Client: How does the starting design sit on its target, an Activator of Hsp90 ATPase homologue 1/2-like C-terminal domain-containing protein from Pseudomonadota?

Target: MKDEFGIRVDDSTVRFERVLPGPIEKAWSYLADSDKRAQWFTSGALPAKVGEPFEMTFHHADYSPHKSPPPPGYENVDREPQKMTSILLALEPPHRLAFTFGKPIADGQYSEVDIRLTPTADGKVKLTLTHSKLPDRAYALNISGGWHSHLSMLQHRAEDRVPPSIWDIWRQLQGVYDKRYD

Starting minibinder: MVFLSPEFMPKEYFEKIAKIVEENLPDDKDSLKEQASKLYDLMDEKGMGPEMFGSREVALIFLREAKKYLAQ

The two are predicted to dock like this:
């Protein structure tokens, strides 16, 4: 896939592809290093061992110096860190990071994020993010708006560009995935 | 943040959604998809910013969680 939009691979799975500057070690640092990952997603040290839980913290106000308001009723998301506990599923530097996403959707059942980096022939890096075990279309729509917005932050940061407010990107996505997904 | 699991939802915000569902939405007569659309409109009317969902169908996630919460 060559564009910024996710695809619905099947009823429980969405996938995004983005092309980032090389070398692969630079791209990897935006996944593995707490301070770099916090620029677009979450802070938090990854554990050393697969199967271990770890905490990731969202700091939405810190992704961009540009300020746009969050939606009404969501003002505290910019004021307060939001925390997620995940379980490490794979850590294979510099190519692969996978983890469970959030609380279980059902007893003992998690959705899963798998991020893979592949060098391209032109010296860039293809990032492939697959989020699987989503329970239905509503989850797929929600998660796709989220990943689109966060991956846009990553793209800007990896390209040494100042990103826009994540809320401006999110607002532009109203109806977009609803129209694109069956 | 756009991940709408109970883990990410501010407690006060979720409790407002649950109250809307309890007071306004019949659960047996309309389809869940229709109820989710109504929830979206009620949230919008109350200034709760449901546009953050990115789609009206995403309100279904909140509806299901609210119904689960109210049933306990």
């Amino acid at each position: 896939m060559k564009d910024e939009f996710g695809i619905r691979v099947d009823d429980s799975t969405v996938r995004f592809e983005r092309v980032l500057p090389g070398p692969i070690e630079k791209a990897w640092s935006y996944l593995a290093d707490s301070d770099k990952r916090a620029q677009w997603f979450t802070s938090g040290a990854l554990p050393a061992k697969v199967g271990e839980p770890f905490e990731m913290t969202f700091h939405h106000a810190d992704y961009s110096p540009h300020k746009s308001p969050p939606p009404p009723g969501y003002e505290n998301v910019d004021r307060e860190p939001q925390k997620m506990t995940s379980i490490l599923l794979a850590l294979e530097p510099p190519h692969r990071l996978a983890f469970t996403f959030g609380k279980p959707i059902a007893d003992g059942q998690y959705s899963e994020v798998d991020i893979r980096l592949t060098p391209t022939a032109d010296g860039k890096v293809k990032l492939t993010l697959t989020h699987s075990k989503l329970p239905d279309r509503a989850y797929a729509l929600n998660i796709s708006g989220g990943w689109h917005s966060h991956l846009s932050m990553l793209q800007h940061r990896a390209e040494d560009r100042v990103p826009p407010s994540i809320w401006d990107i999110w607002r532009q996505l109203q109806g977009v995935y609803d129209k694109r997904y069956d | 943040m756009v991940f709408l699991s109970p883990e990410f939802m501010p407690k006060e915000y979720f409790e407002k959604i649950a109250k809307i569902v309890e007071e306004n939405l019949p659960d047996d007569k309309d389809s869940l998809k229709e109820q989710a659309s109504k929830l979206y409109d009620l949230m919008d009317e109350k200034g709760m910013g449901p546009e953050m969902f990115g789609s009206r169908e995403v309100a279904l996630i909140f509806l299901r969680e609210a119904k689960k919460y109210l049933a306990q």

Consultant: Every structure and binding effect here is computed, not measured. The binder's N-terminal loop lays Phe3 among target aromatics, including Phe58, Phe101 and Trp147. A later loop rests Met52 against the target's Pro71, Tyr74 and Trp170. The binder's third helix covers the target's Ala138, Leu141 and Asn142, with salt bridges alongside.

Client: Where does the Glu57→Gln variant stand against the start?

Consultant: Behind it in predicted binding. Glu57 forms a salt bridge with the target's Arg137, while neutral Gln offers a hydrogen bond. The charge pairing apparently outweighs any repulsion from the target's nearby Asp178.

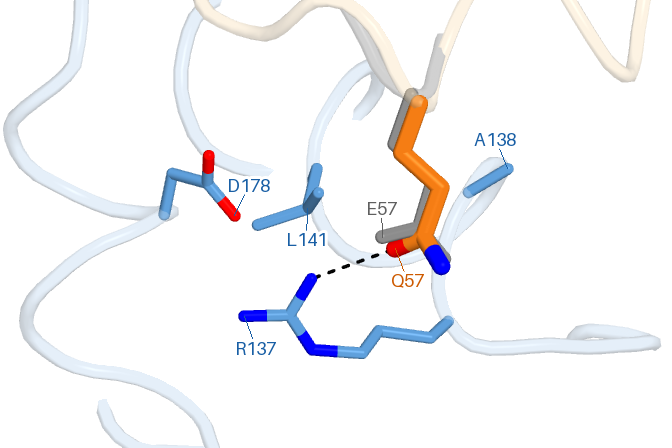
Glu57→Gln near target Arg137 and Asp178, with the old side chain gray, the new orange and target residues blue. Dashes in these pictures mark polar contacts in a single prediction; a bond that most other predictions lack is treated as absent in the text.

Client: Is Met52→Val affinity-enhancing, affinity-reducing or neutral?

Consultant: Neutral, as modelled. Val still touches the target's Pro71 and Tyr74 but loses the packing and backbone hydrogen bond with Trp170. New contacts from the binder's Met1 and Ser5 may compensate.

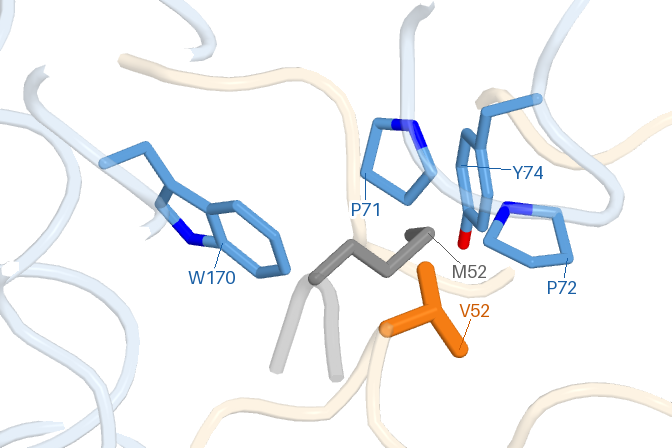
Met52→Val beside target Pro71, Tyr74 and Trp170.

Client: Would Leu4→Val/Glu7→Arg outcompete the starting design?

Consultant: No, it is expected to lose. Glu7 hydrogen-bonds to the backbone of the target's Lys103, whereas Arg drops that bond and brings like charges together. Val4 trades packing on the target's Asn142 for Tyr74, bonding to Asn142 through its backbone. Repulsion is a plausible cause, but neither mutation is isolated.

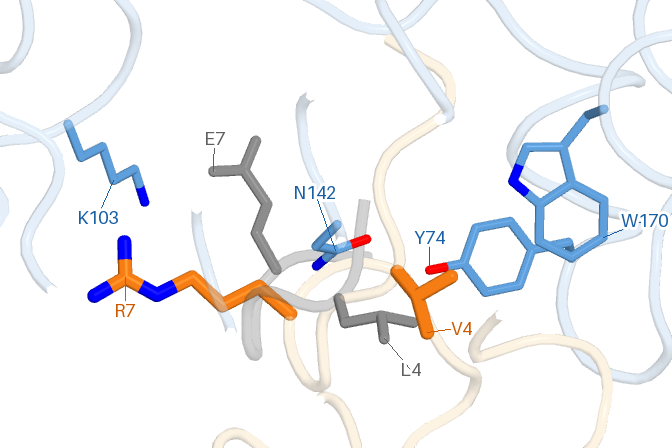
Leu4→Val/Glu7→Arg near target Tyr74, Lys103 and Asn142, with the old binder overlaid on the new pose.

Client: Where does Leu4→Phe/Pro26→Ala stand?

Consultant: Ahead in the predictions, becoming the best design so far. Leu4 touches only the target's Asn142, while Phe reaches Pro71, Tyr74 and Trp170 and makes a backbone hydrogen bond to Asn142. Filling that ring-lined patch may help, though position 26 could contribute despite having no lasting target contact.

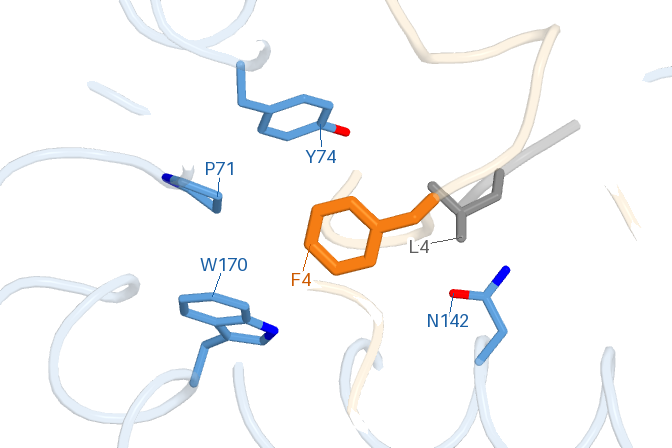
Leu4→Phe among target Pro71, Tyr74, Asn142 and Trp170.

Client: How would you classify Met52→Ile on that new background?

Consultant: Affinity-reducing, by prediction. Ile keeps the packing on the target's Pro71 and Trp170 but loses the backbone hydrogen bond to Trp170. Val loses that bond without a net penalty, so it alone cannot explain the drop.

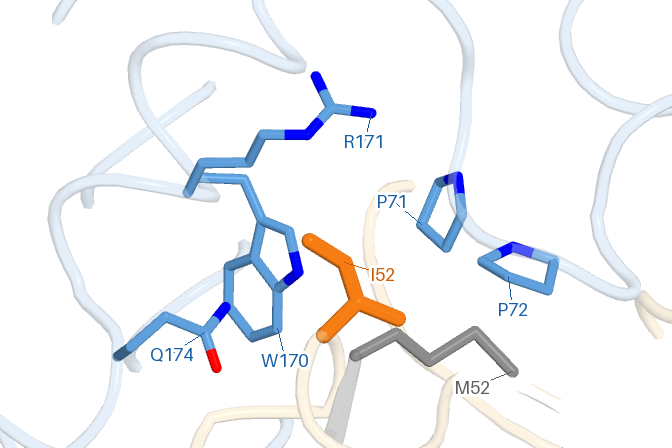
Met52→Ile beside target Pro71 and Trp170.

Client: Would Val2→Leu/Met52→Ala outcompete the best design so far?

Consultant: Plausibly not; the predictions are evenly matched. Val2 nestles against the target's Gly146, His150, Ile166, Trp167 and Trp170, whereas Leu merely grazes Tyr74. Ala52 retains only the target's Pro71. The contacts don't explain why these losses cost so little.

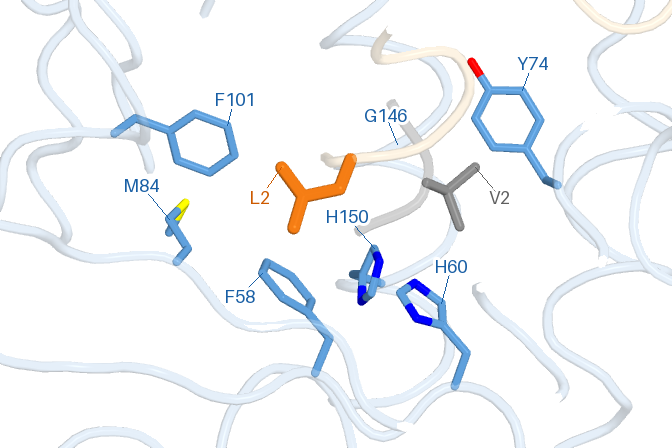
Val2→Leu with target Tyr74, Gly146 and His150.

Client: Where does Phe3→Tyr/Phe4→Tyr stand?

Consultant: Level in predicted binding, so both Phe residues stay. Tyr3 keeps the target's Phe101, Asn142 and Ile143, loses Tyr139 and gains a backbone bond to Tyr74. Tyr4 preserves its packing and adds a hydrogen bond to the backbone of the target's Pro72. The hydroxyls seem tolerated, perhaps because new bonds only repay those lost to water.

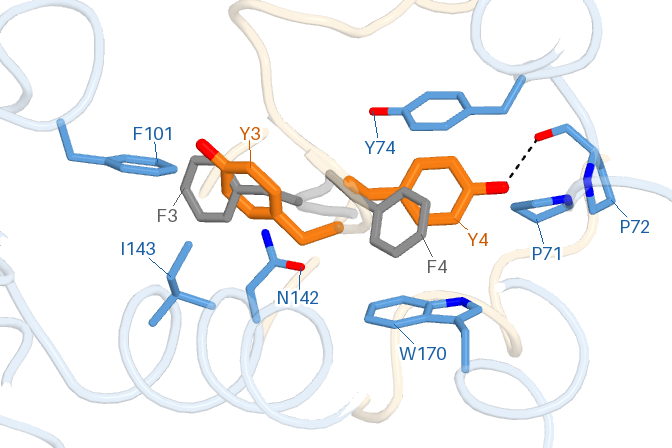
Phe3→Tyr/Phe4→Tyr near target Pro72, Tyr74, Phe101 and Ile143.

Client: How would you classify Gly49→Val?

Consultant: Strongly affinity-reducing, as modelled. Gly49 only brushes the target's Pro72, and Val makes no lasting contact. Glycine can adopt backbone angles that branched Val resists, so the mutation may distort the loop leading to the binder's Met52.

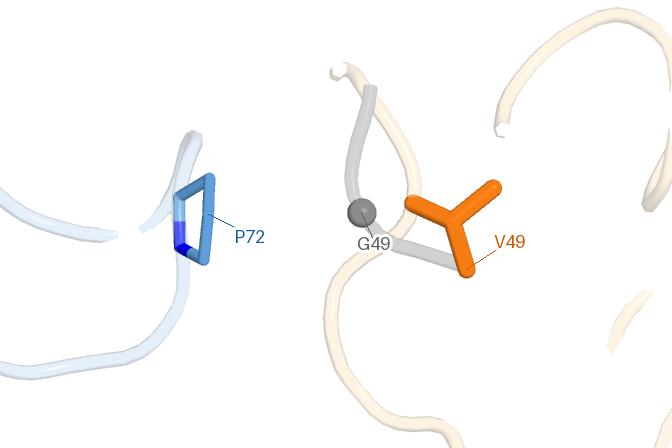
Gly49→Val near target Pro72.

Client: Would Phe4→Leu/Pro10→Ser/Gly54→Gln outcompete the best design so far?

Consultant: Yes, it is predicted to, and all three mutations carry forward. Gln54 keeps glycine's backbone bond to the target's Gly175, adds packing on Gly145, Trp170 and Leu173, and hydrogen-bonds to Trp170's backbone. Ser10, with a backbone NH that proline lacks, replaces packing on the target's Gly73 with a backbone hydrogen bond. Leu4 now fills the same patch as Phe. No single mutation can take the credit.

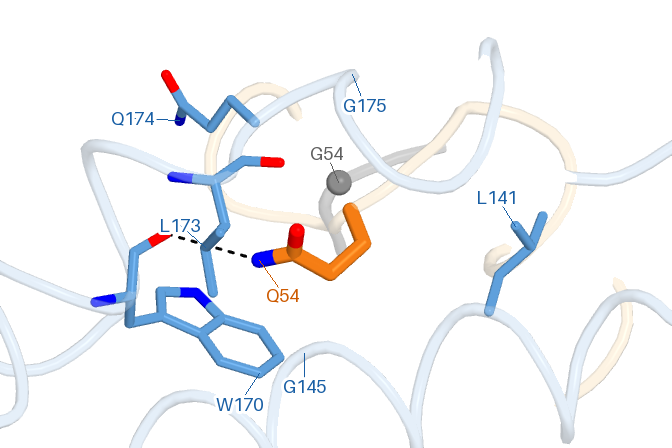
Gly54→Gln among target Gly145, Trp170, Leu173 and Gly175.

Client: Where does Ser10→Pro/Tyr13→Glu stand?

Consultant: Behind that new design, by prediction. Pro10 gives up the bond to the target's Gly73 and touches Asn76 instead. Tyr13 lies against the target's Pro72 and Gly73, but Glu hardly reaches Gly73. Either change could loosen the hold on this target loop.

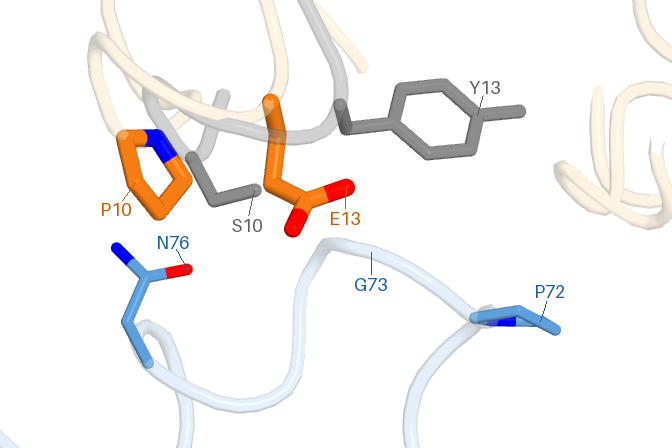
Ser10→Pro/Tyr13→Glu beside target Pro72, Gly73 and Asn76.

Client: How would you classify Ala59→Leu?

Consultant: Affinity-enhancing in the predictions, making it the best design so far. Neither residue has a lasting target contact, so the effect is presumably indirect. Leu may steady the third helix and adjoining loop: the binder's Phe53 now meets the target's Tyr74, and its Val58 meets the target's Leu141.

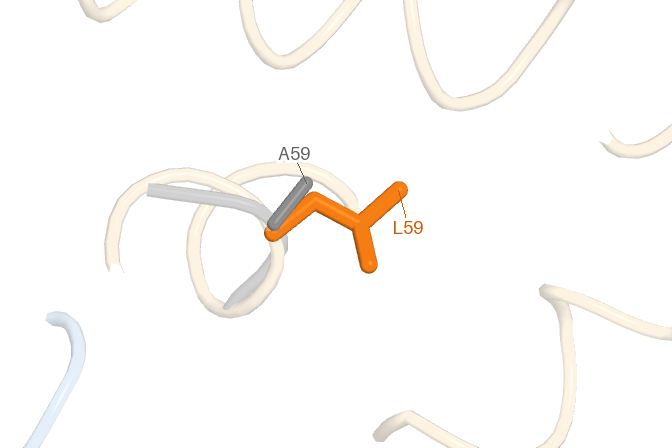
Ala59→Leu, with no target residue close enough to draw.

Client: Would Ile61→Trp outcompete that design?

Consultant: No, it is expected to lose by a wide margin. Ile61 fits against the target's Ala138, Tyr139 and Asn142. Trp loses Ala138, and the binder's Val58 loses the target's Leu141, suggesting that the bulky ring disturbs how the helix sits.

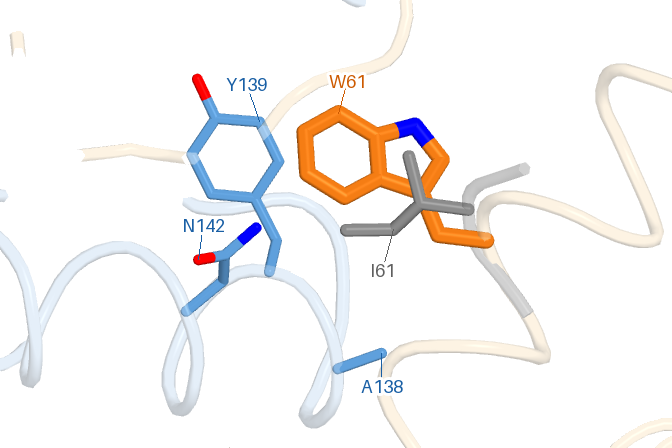
Ile61→Trp against target Ala138, Tyr139 and Asn142.

Client: Where does Leu4→Ile/Phe53→Leu stand?

Consultant: Behind in modelled binding. Ile4 keeps the packing on the target's Pro71, Tyr74 and Trp170 but loses the backbone bond to Tyr74. Leu53 also lets go of Tyr74, which Phe53 touches. Both weaken the hold on one target residue, so their shares are unclear.

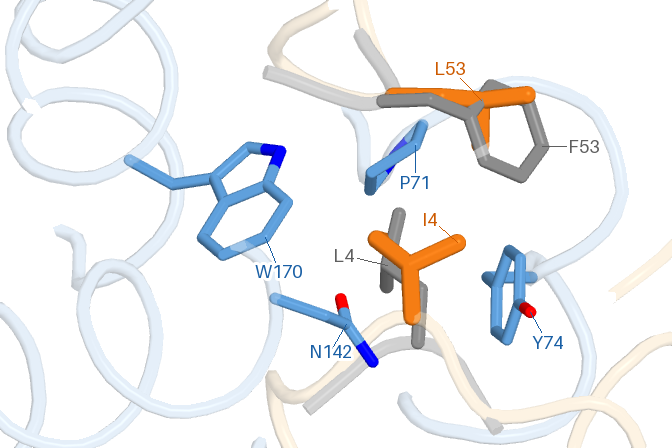
Leu4→Ile/Phe53→Leu around target Pro71, Tyr74 and Trp170.

Client: How would you classify Ile61→Val?

Consultant: Affinity-reducing, as computed. One carbon shorter, Val keeps the target's Ala138 and Tyr139 but no longer reaches Asn142. Together with Trp, this suggests a site that is particular about size.

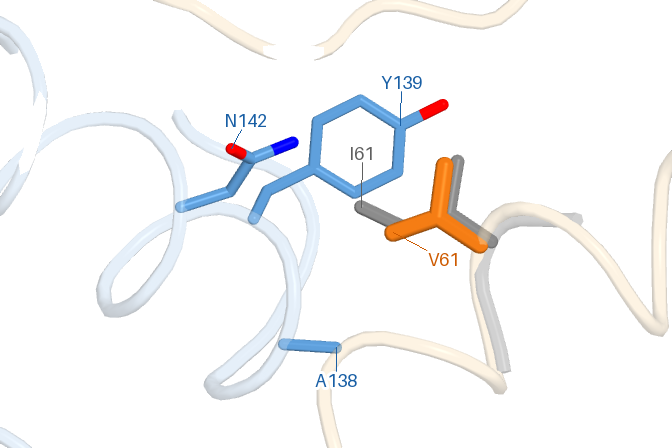
Ile61→Val against target Ala138, Tyr139 and Asn142.

Client: Would Leu4→Phe/Ile61→Val outcompete the best design so far?

Consultant: No, it is predicted to lose heavily. Val61 again misses the target's Asn142. Phe4 adds contact with the target's Trp167 but loses its own backbone bond to Asn142, while the binder's Phe53 leaves Tyr74. The drop exceeds that for Val61 alone, so Phe4 seems harmful here despite appearing in an earlier improvement.

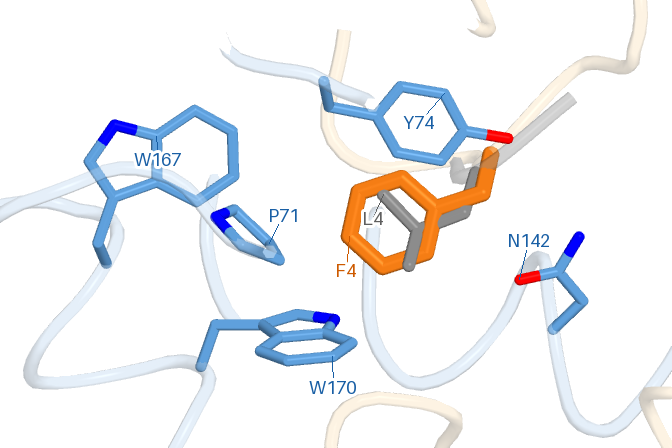
Leu4→Phe among target Tyr74, Asn142, Trp167 and Trp170.

Client: Where does Val2→Ile/Lys46→Asn stand?

Consultant: Level in predicted binding, so neither mutation is kept. Ile2 leaves the target's Ile166, Trp167 and Trp170 for a pocket including Phe41, Phe58, Phe101 and Trp147, perhaps an even trade of hydrophobic surfaces. Position 46 stays clear of the target either way.

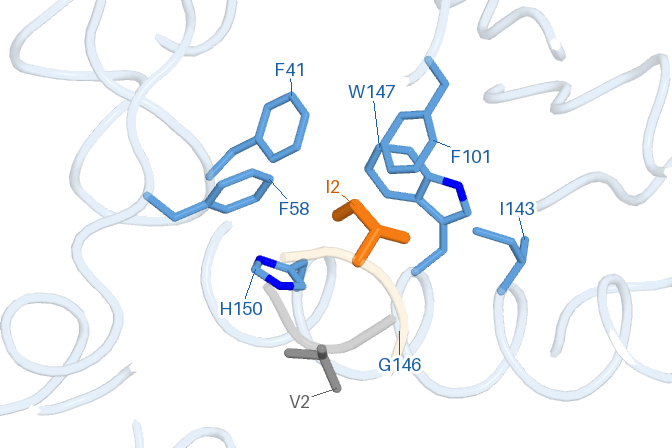
Val2→Ile among target Phe41, Phe58, Phe101 and Trp147.

Client: Which design is best overall?

Consultant: The one carrying Pro10→Ser/Pro26→Ala/Gly54→Gln/Ala59→Leu, with Leu restored at position 4. It is predicted to bind far better than the start, and its modelled interface is confident.

Final minibinder: MVFLSPEFMSKEYFEKIAKIVEENLADDKDSLKEQASKLYDLMDEKGMGPEMFQSREVLLIFLREAKKYLAQ

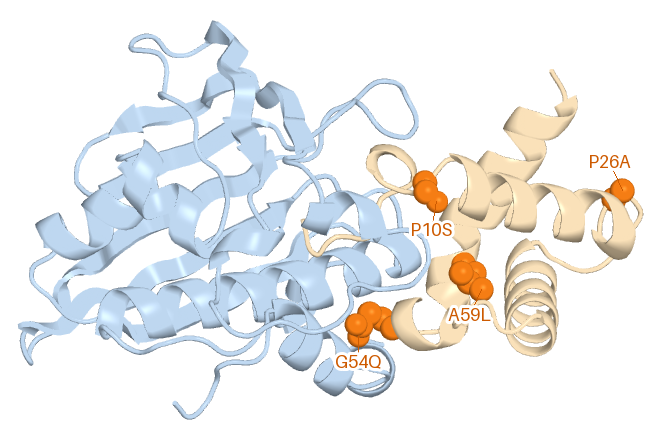
The final complex, with the target pale blue, the binder pale orange and side chains that differ from the start as orange spheres.

Client: What does this target want from a binder?

Consultant: The predictions favor a hydrophobic N-terminal loop: an aliphatic residue at position 2, an aromatic at 3 against the target's Phe101 and Ile143, and Leu4 against its Pro71, Tyr74 and Trp170. The binder's Ser10, Tyr13 and Phe53 hold the target's Pro72–Tyr74 loop, and Gln54 packs and bonds at the target's Trp170, though each is judged only alongside other mutations.

In the third helix, they favor acidic Glu57 facing the target's Arg137, a medium-sized Ile61 and, behind the interface, Leu59. Gly49 is best left alone, and no replacement improves on Met52. They argue against Trp or Val at 61, Val at 49, Ile at 52, removing the charge at 57 and, less certainly, placing a positive charge beside the target's Lys103.